# Shaping a nanobody against a DUF5678 protein

The target is a bacterial DUF5678 domain-containing protein, possibly a single domain of it.

Target sequence: MNPAIMRKFDDKKFMWDGKIYETEQEAKEVIQGYKTKNFETGMVEEEGKYLLYTRRVVTEVVVEGPPPV

Starting nanobody (VHH): QGQLVESGGGLVQPGGSLRLSCADAGDLFSDYFSAWYRQAPGKERELVARISPVDITNYADFVKGRFTISRDNAKSTLYLQMNSLKPEDTAMYYCARLNVYTGGVRYWGQGTRVTVSA

Here is the predicted structure of the unmutated complex.
Amino acid sequence: MNPAIMRKFDDKKFMWDGKIYETEQEAKEVIQGYKTKNFETGMVEEEGKYLLYTRRVVTEVVVEGPPPV
Amino acid sequence: QGQLVESGGGLVQPGGSLRLSCADAGDLFSDYFSAWYRQAPGKERELVARISPVDITNYADFVKGRFTISRDNAKSTLYLQMNSLKPEDTAMYYCARLNVYTGGVRYWGQGTRVTVSA
Repeated sequence: MNPAIMRKFDDKKFMWDGKIYETEQEAKEVIQGYKTKNFETGMVEEEGKYLLYTRRVVTEVVVEGPPPV
Repeated sequence: QGQLVESGGGLVQPGGSLRLSCADAGDLFSDYFSAWYRQAPGKERELVARISPVDITNYADFVKGRFTISRDNAKSTLYLQMNSLKPEDTAMYYCARLNVYTGGVRYWGQGTRVTVSA
């Protein structure tokens, strides 16, 4: 399995967290960790396994340095 | 404002080990994905490893269990432990902070050189 690094859900970009979860329960436990970090997650089932796609939820503007060009 | 400084590169024999460090002075270090990339002469930069805000890790296939990405959030430092080094691992190694909105690299460090030669 070679999951896409990015997917769109409801017109929003989500990034794969990099792990293939064997069970839904294992994935749900990790989702709670992302919630405490203010990430929204989308769970996708593929080939009998689970993927977590994450997006940081911003309640205020977060200022970062400019990206490399 | 992010600034990344890599260190720990050097010359090592095949089968040897190195530990790379990356000081990330940017705000909110623990809230971002971080990664190591490498670039060999004449090749494109390629992902080596990345780590999520909850420490979920992902490795390129060529790593084959030889490298371990980790971080110390109290020191805002990213690490790459490289074991069982091969000549093919010779490259400039870059740390990166990923842009959580685009999925691409937010910014790069200047790199540290790793040379693996018999």

The site on the target spans a helix carrying Gly33, Tyr34 and Lys37, strands carrying Met15, Trp16, Phe39 and Arg56, and a loop that includes Asp17 to Lys19. All structures and binding outcomes here come from computation, not measurement.

Each trial alters the parent, meaning the best design so far. Changes are always in the binder, and numbering is sequential along each chain rather than by an antibody scheme.

## 1. Tyr32Phe

Tyr32, in CDR1, rests against target Arg56. Suppose Tyr32Phe removes its hydroxyl. Would that be an upgrade for binding?

Result: No, the prediction is more of a wash, and the parent stays. Phe32 lies against target Glu64 instead, and binder Val100 loses touch with Arg56. The hydroxyl seems to add little overall.

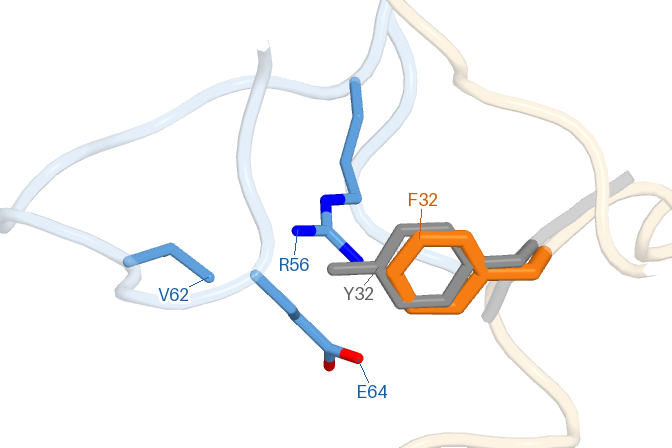
Tyr32Phe, with the old side chain gray, the new one orange, and target Arg56, Val62 and Glu64 blue. Here and below, any dashes link polar atoms that lie close in one sampled model; the discussion ignores those that don't recur across predictions.

## 2. Asp31Ala

Asp31, in CDR1, forms salt bridges with target Lys37 and Arg56. What is the impact of Asp31Ala on binding strength?

Result: Predicted binding strength decreases, so the change is dropped. The variant cannot be placed reliably on the target. Alanine probably suffers because it gives up the attraction to these positive residues and supplies nothing in return.

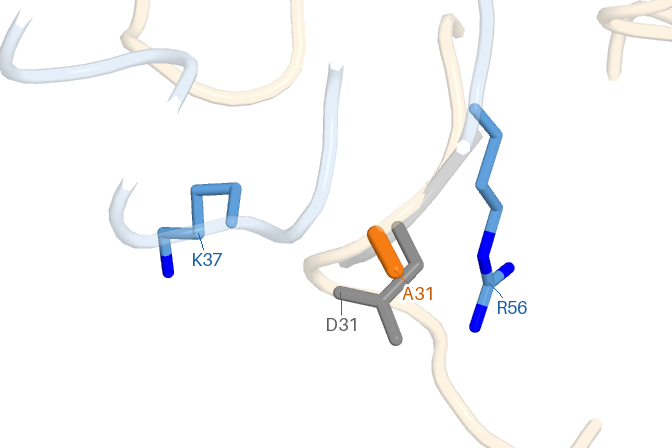
Asp31Ala beside target Lys37 and Arg56.

## 3. Gly103Leu

Gly103, in CDR3, only grazes target Met6 and Met15. Does Gly103Leu strengthen the binder's hold?

Result: No, predicted binding stays roughly where it was, and the parent stands. Leu103 settles against Met15, while binder Phe33 trades Met15 for target Phe39. Binder Pro53 gains contact with target Lys37, and binder Ile56 leaves target Asp17. The gains and losses appear to cancel.

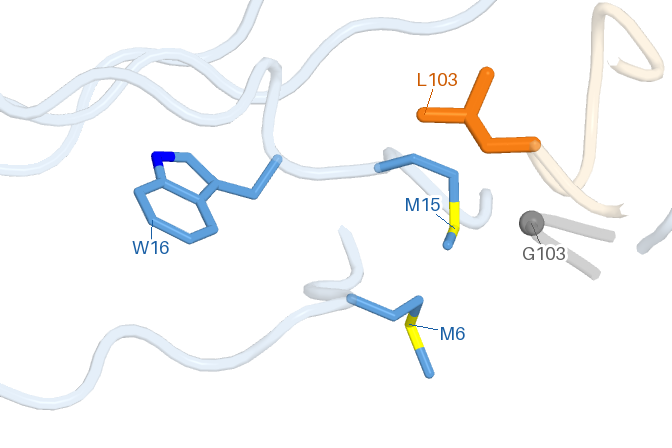
Gly103Leu with target Met6, Met15 and Trp16.

## 4. Phe33His

Phe33, in CDR1, lies against target Met15 and Asp17. If Phe33His were adopted, would it be worth keeping?

Result: No, computed binding declines, and no dependable binding position emerges. Histidine keeps a ring but is smaller and more polar, so it is likely a poorer partner for the greasy methionine side chain. Phenylalanine stays.

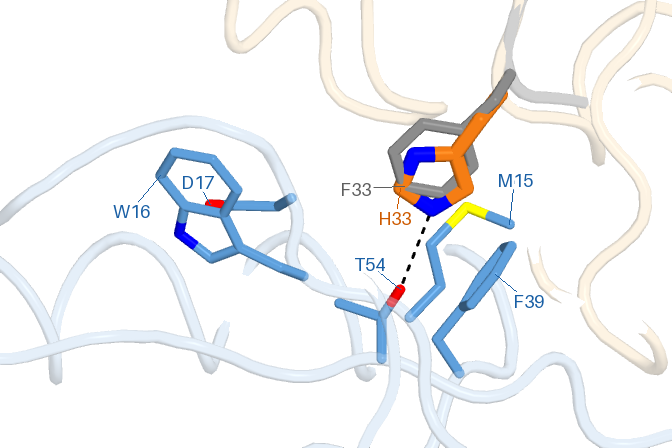
Phe33His among target Met15, Trp16, Asp17, Phe39 and Thr54.

## 5. Ile56Asn + Tyr101Phe

Ile56, in CDR2, contacts target Asp17, Lys19 and Val30, while Tyr101, in CDR3, touches target Val58. How would you characterise the outcome of Ile56Asn + Tyr101Phe?

Result: Impaired binding is predicted, with an uncertain placement, and neither change is kept. A polar amide may replace isoleucine's nonpolar packing poorly, but the missing tyrosine hydroxyl could also contribute.

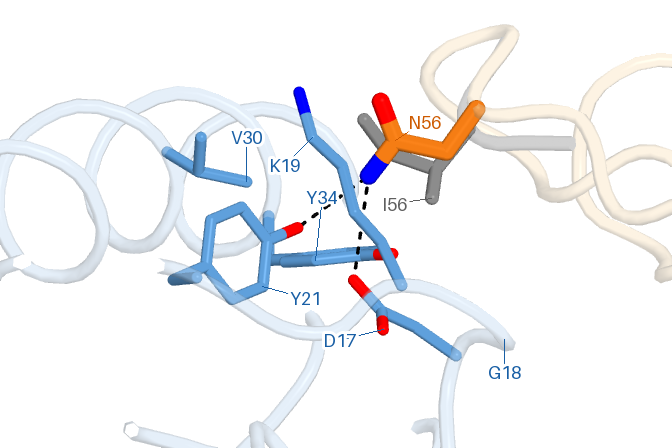
Ile56Asn with target Asp17, Gly18, Lys19, Tyr21, Val30 and Tyr34.

## 6. Pro53Arg

Pro53, in CDR2, sits against the ring of target Phe39. Suppose Pro53Arg is swapped in. Would that be an upgrade?

Result: No, it is a predicted downgrade and is set aside. The modelled complex is too uncertain to show contacts. Plausibly, a long, positive side chain is unwelcome on a nonpolar patch bordered by target Lys37, which is also positive.

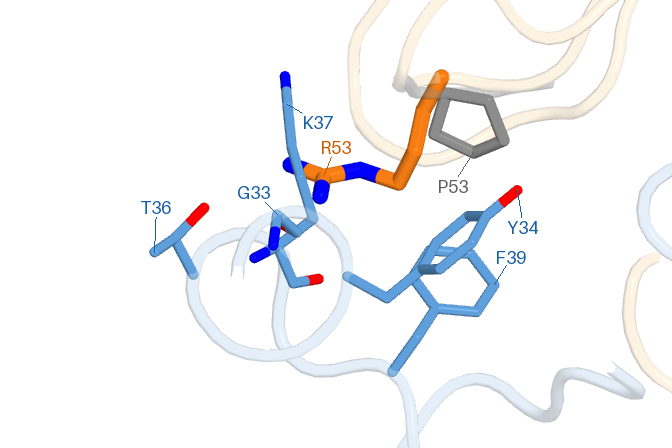
Pro53Arg laid onto the parent's pose, near target Gly33, Tyr34, Thr36, Lys37 and Phe39.

## 7. Asp31Gln

Binder Asp31 still pairs with target Lys37 and Arg56. What does Asp31Gln do to binding strength?

Result: Computed binding strength decreases, the binder has no clear placement, and aspartate stays. Glutamine can form hydrogen bonds but is longer and neutral. Taken with alanine, this suggests that the negative charge is useful in this parent and that polarity alone does not replace it.

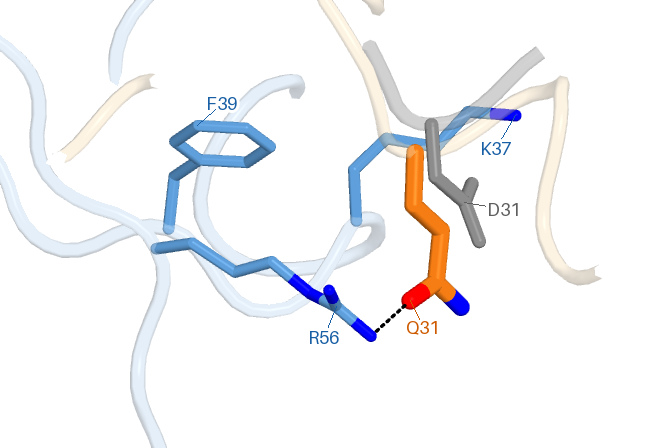
Asp31Gln near target Lys37, Phe39 and Arg56.

## 8. Thr102Ser

Thr102, in CDR3, makes only glancing contact with target Met6. Does Thr102Ser strengthen the hold on the target?

Result: No, expected binding stays about level, and the parent is retained. Ser102 has no lasting contact with the target. Threonine's extra methyl group probably buries too little surface to be missed.

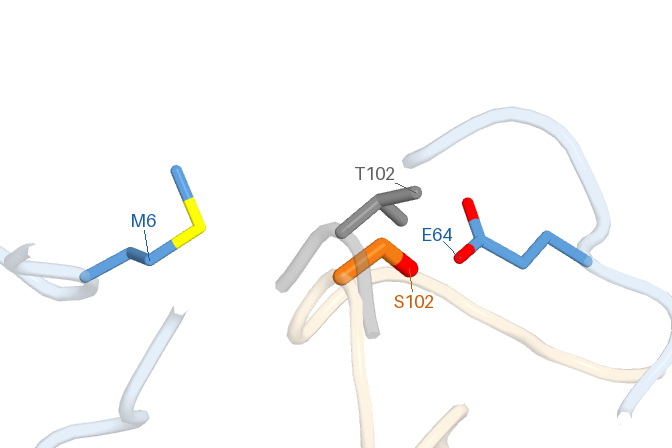
Thr102Ser with target Met6 and Glu64.

## 9. Val100Asp

Val100, in CDR3, leans on target Phe39 and Arg56. If Val100Asp were adopted, would it be worth keeping?

Result: Yes, predicted binding improves, and this variant becomes the parent. Asp100 still touches both residues and adds a salt bridge to Arg56, while binder Asp31 gives up its own bridge to that arginine. The likely benefit is that target Lys37 and Arg56 now each have a separate acidic partner.

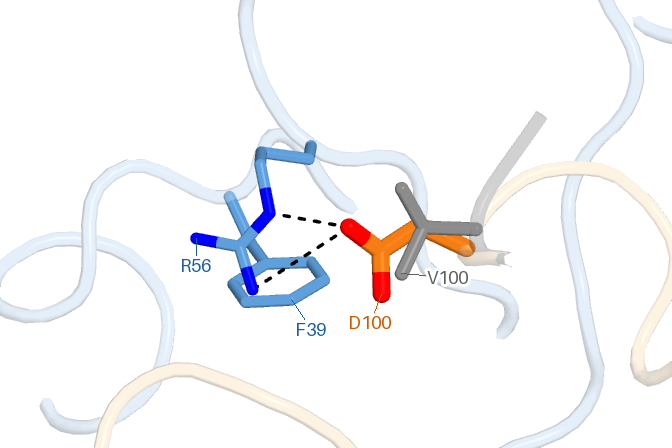
Val100Asp beside target Phe39 and Arg56.

## 10. Asp100Val + Gly104Ala

Binder Asp100 touches target Phe39 and forms a salt bridge with Arg56, while Gly104, also in CDR3, has no consistent target contact. What is the binding outcome of Asp100Val + Gly104Ala?

Result: Modelled binding is impaired, so the parent stays. Val100 keeps the packing without the salt bridge, Ala104 finds no regular partner, and the backbone of binder Asp31 loses a hydrogen bond to Arg56. Given trial 9, removing the acid is the likely cause, though alanine's own effect is unknown.

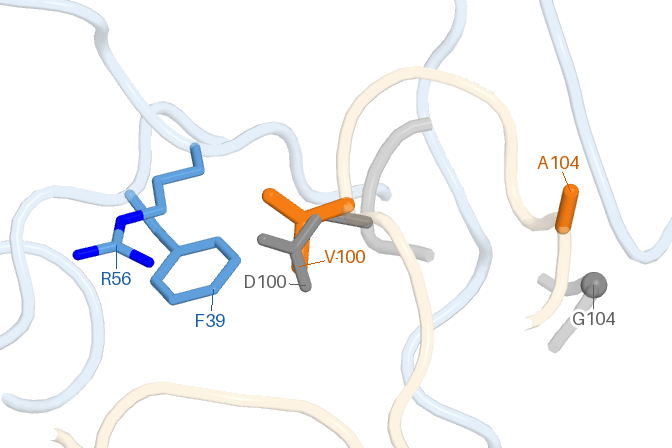
Asp100Val + Gly104Ala with target Phe39 and Arg56.

## 11. Thr57Pro

Thr57, in CDR2, just brushes target Gly18. Suppose Thr57Pro is introduced. Would that be an upgrade?

Result: Yes, it is a predicted upgrade and joins Asp100 in the parent. Pro57 touches Gly18 just as lightly, so the contacts do not explain the gain. Proline restricts the backbone and may steady the neighbouring binder residues Ile56 and Asn58, which meet the target's loop.

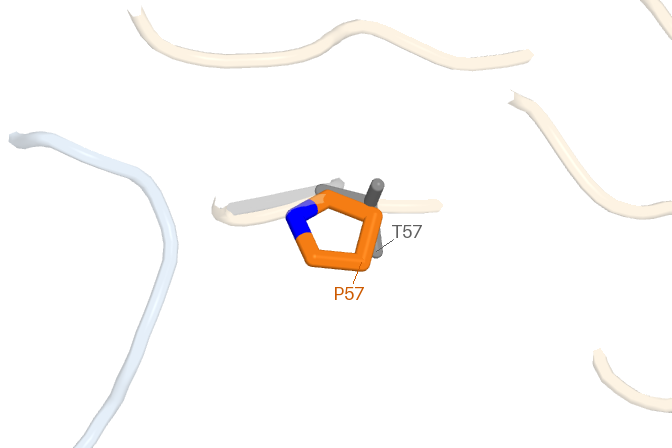
Thr57Pro, with no target residue close enough to be drawn.

## 12. Ser52Trp

Ser52, in CDR2, nestles against target Tyr34 and forms a hydrogen bond with it. What is the impact of Ser52Trp?

Result: Predicted binding strength decreases sharply, with no trustworthy arrangement of the complex, and serine stays. Tryptophan removes the hydroxyl and probably cannot fit where a small residue approaches the helix so closely.

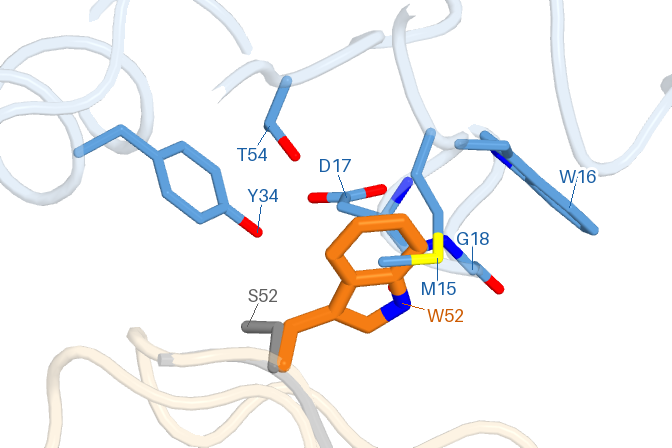
Ser52Trp laid onto the parent's pose, among target Met15, Trp16, Asp17, Gly18, Tyr34 and Thr54.

## 13. Pro53Leu + Gly103Ile

Binder Pro53 rests on target Phe39, and binder Gly103 skims target Met6 and Met15. Does Pro53Leu + Gly103Ile strengthen the hold?

Result: No, computed binding gets far weaker, and the pair is dropped. The binder's position is unresolved. Both changes add nonpolar bulk, and either side chain might have an unsuitable shape or distort its loop, but this trial cannot separate them.

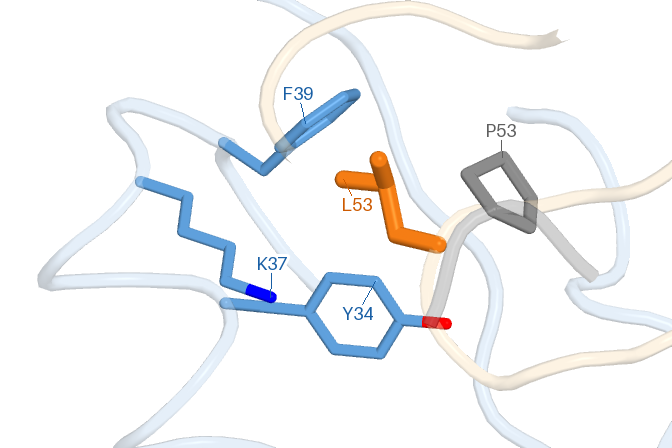
Pro53Leu with target Tyr34, Lys37 and Phe39.

## 14. Asp31Ala

In the present parent, Asp31 forms a salt bridge with target Lys37, and its backbone hydrogen-bonds to target Arg56. With Asp100 now in the binder, would Asp31Ala be worth keeping?

Result: No, predicted binding declines, and the parent stands. Ala31 preserves the backbone bond, but the salt bridge goes, and binder Ser30 loses its backbone and side-chain hydrogen bonds to Lys37. Releasing that lysine with no compensating contact probably explains the cost.

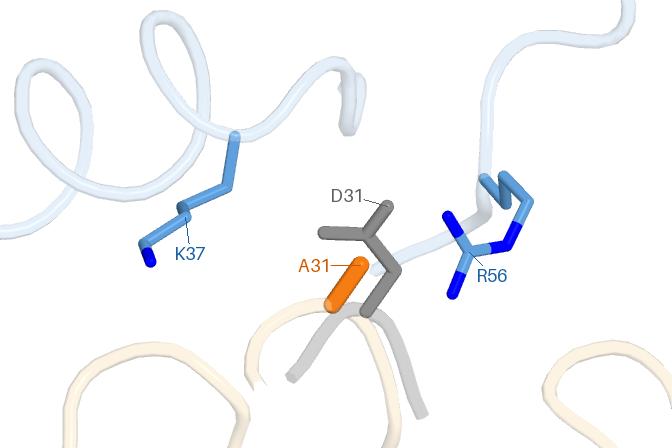
Asp31Ala with target Lys37 and Arg56.

## 15. Thr102Tyr

Binder Thr102 scarcely reaches target Met6. How would you characterise the outcome of Thr102Tyr?

Result: Predicted binding is essentially unchanged, so threonine stays. Tyr102 spreads over target Ile5, Met6 and Met15, while binder Arg71 comes close to target Lys37. Repulsion between those positive charges may offset the packing, or this edge of the site may simply contribute little.

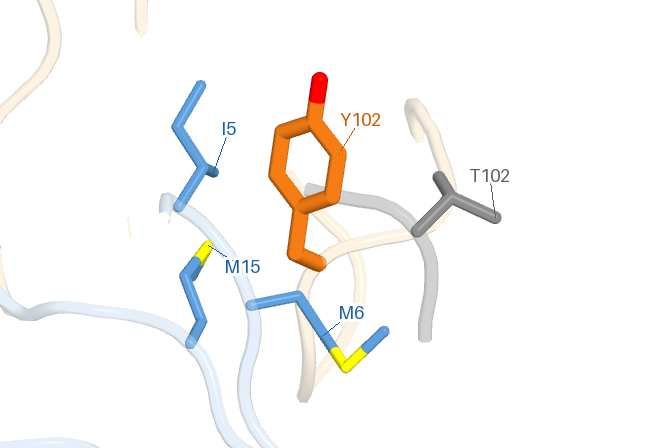
Thr102Tyr beside target Ile5, Met6 and Met15.

## 16. Asp31Ser + Ser52Gln

Binder Asp31 engages target Lys37 through its charge and Arg56 through its backbone, while binder Ser52 hydrogen-bonds to target Tyr34. Suppose Asp31Ser + Ser52Gln is swapped in. Would that be an upgrade?

Result: No, it is a large predicted downgrade with no reliable placement, and neither change is kept. Crowding at position 52 would agree with the tryptophan result, although the loss of Asp31's charge may share the blame.

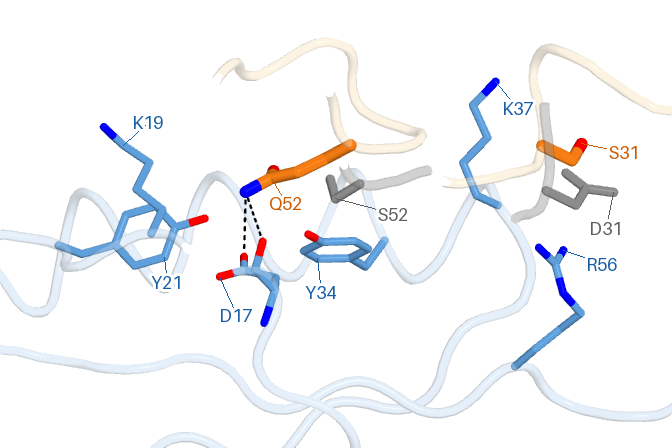
Asp31Ser + Ser52Gln with target Asp17, Lys19, Tyr21, Tyr34, Lys37 and Arg56.

## 17. Ser30Ile + Val54Thr

Ser30, in CDR1, hydrogen-bonds to target Lys37, and Val54, in CDR2, lies against target Gly33 and Tyr34. What impact does Ser30Ile + Val54Thr have?

Result: Expected binding strength decreases greatly, the geometry is uncertain, and the parent remains. Isoleucine removes a hydroxyl beside a charged residue, while threonine puts one into a nonpolar contact with the helix. Either mismatch, or both, could be responsible.

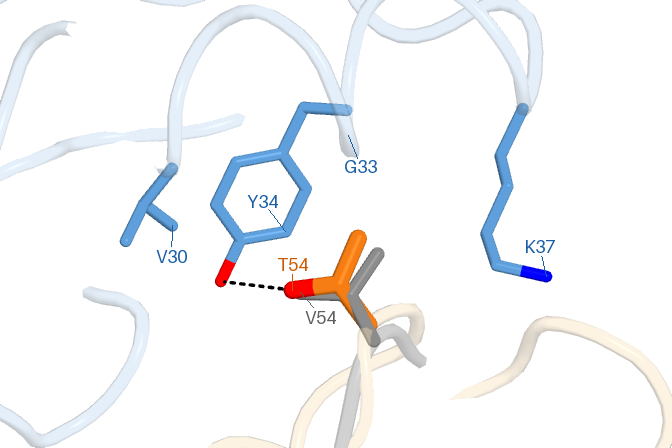
Val54Thr near target Val30, Gly33, Tyr34 and Lys37.

## 18. Asp31Ser + Pro53Ile

Binder Asp31 holds its salt bridge to target Lys37 and its backbone bond to Arg56, and binder Pro53 touches target Phe39. Does Asp31Ser + Pro53Ile strengthen the hold?

Result: Yes, predicted binding strengthens, and both changes are kept. Ile53 reaches target Tyr34 and Lys37 as well as Phe39, and Ser31 retains the backbone bond without the salt bridge. Binder Tyr101 gains contact with target Lys13, while binder Ser30 loses its side-chain bond to Lys37. Broader packing by isoleucine may outweigh the lost charge, but neither change is tested alone.

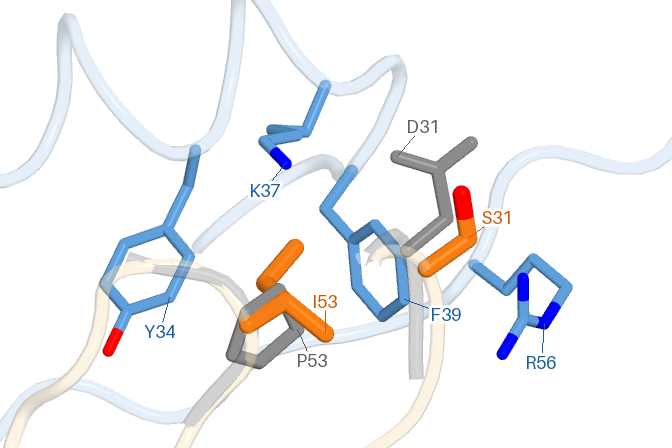
Asp31Ser + Pro53Ile with target Tyr34, Lys37, Phe39 and Arg56.

## What this target wants from a binder

The best design overall carries Asp31Ser + Pro53Ile + Thr57Pro + Val100Asp. Its predicted binding is far better than the starting design's, and its interface is modelled with moderate confidence.

Final sequence: QGQLVESGGGLVQPGGSLRLSCADAGDLFSSYFSAWYRQAPGKERELVARISIVDIPNYADFVKGRFTISRDNAKSTLYLQMNSLKPEDTAMYYCARLNDYTGGVRYWGQGTRVTVSA

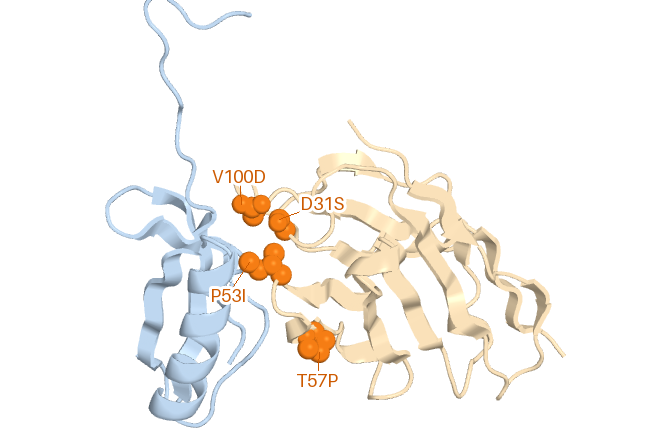
The whole final complex, with the target pale blue, the binder pale orange, and side chains that differ from the start as orange spheres.

Against the target's helix and Phe39, the predictions favor a small hydrogen-bonding serine at binder position 52, followed by nonpolar Ile53 and Val54. Shape may matter at 53, since isoleucine and leucine fare very differently, though each comes with another change. They also favor an aspartate at 100 to pair with target Arg56, a phenylalanine at 33 against target Met15, and a proline at 57. Binder Arg50 and Asn58, never varied, hydrogen-bond to the target's backbone at Trp16 and Gly18, while binder Ile56 rests on target Lys19.

Target Lys37 appears to need a partner, either an acid at binder position 31 or packing from Ile53 alongside Ser31. The predictions disfavor removing that acid on its own, adding bulk at 52, placing a positive charge at 53, and making 33 more polar. Paired changes suggest similar caution about polarity at 54 and 56. Extra packing from 102 or 103 alone brings no predicted gain.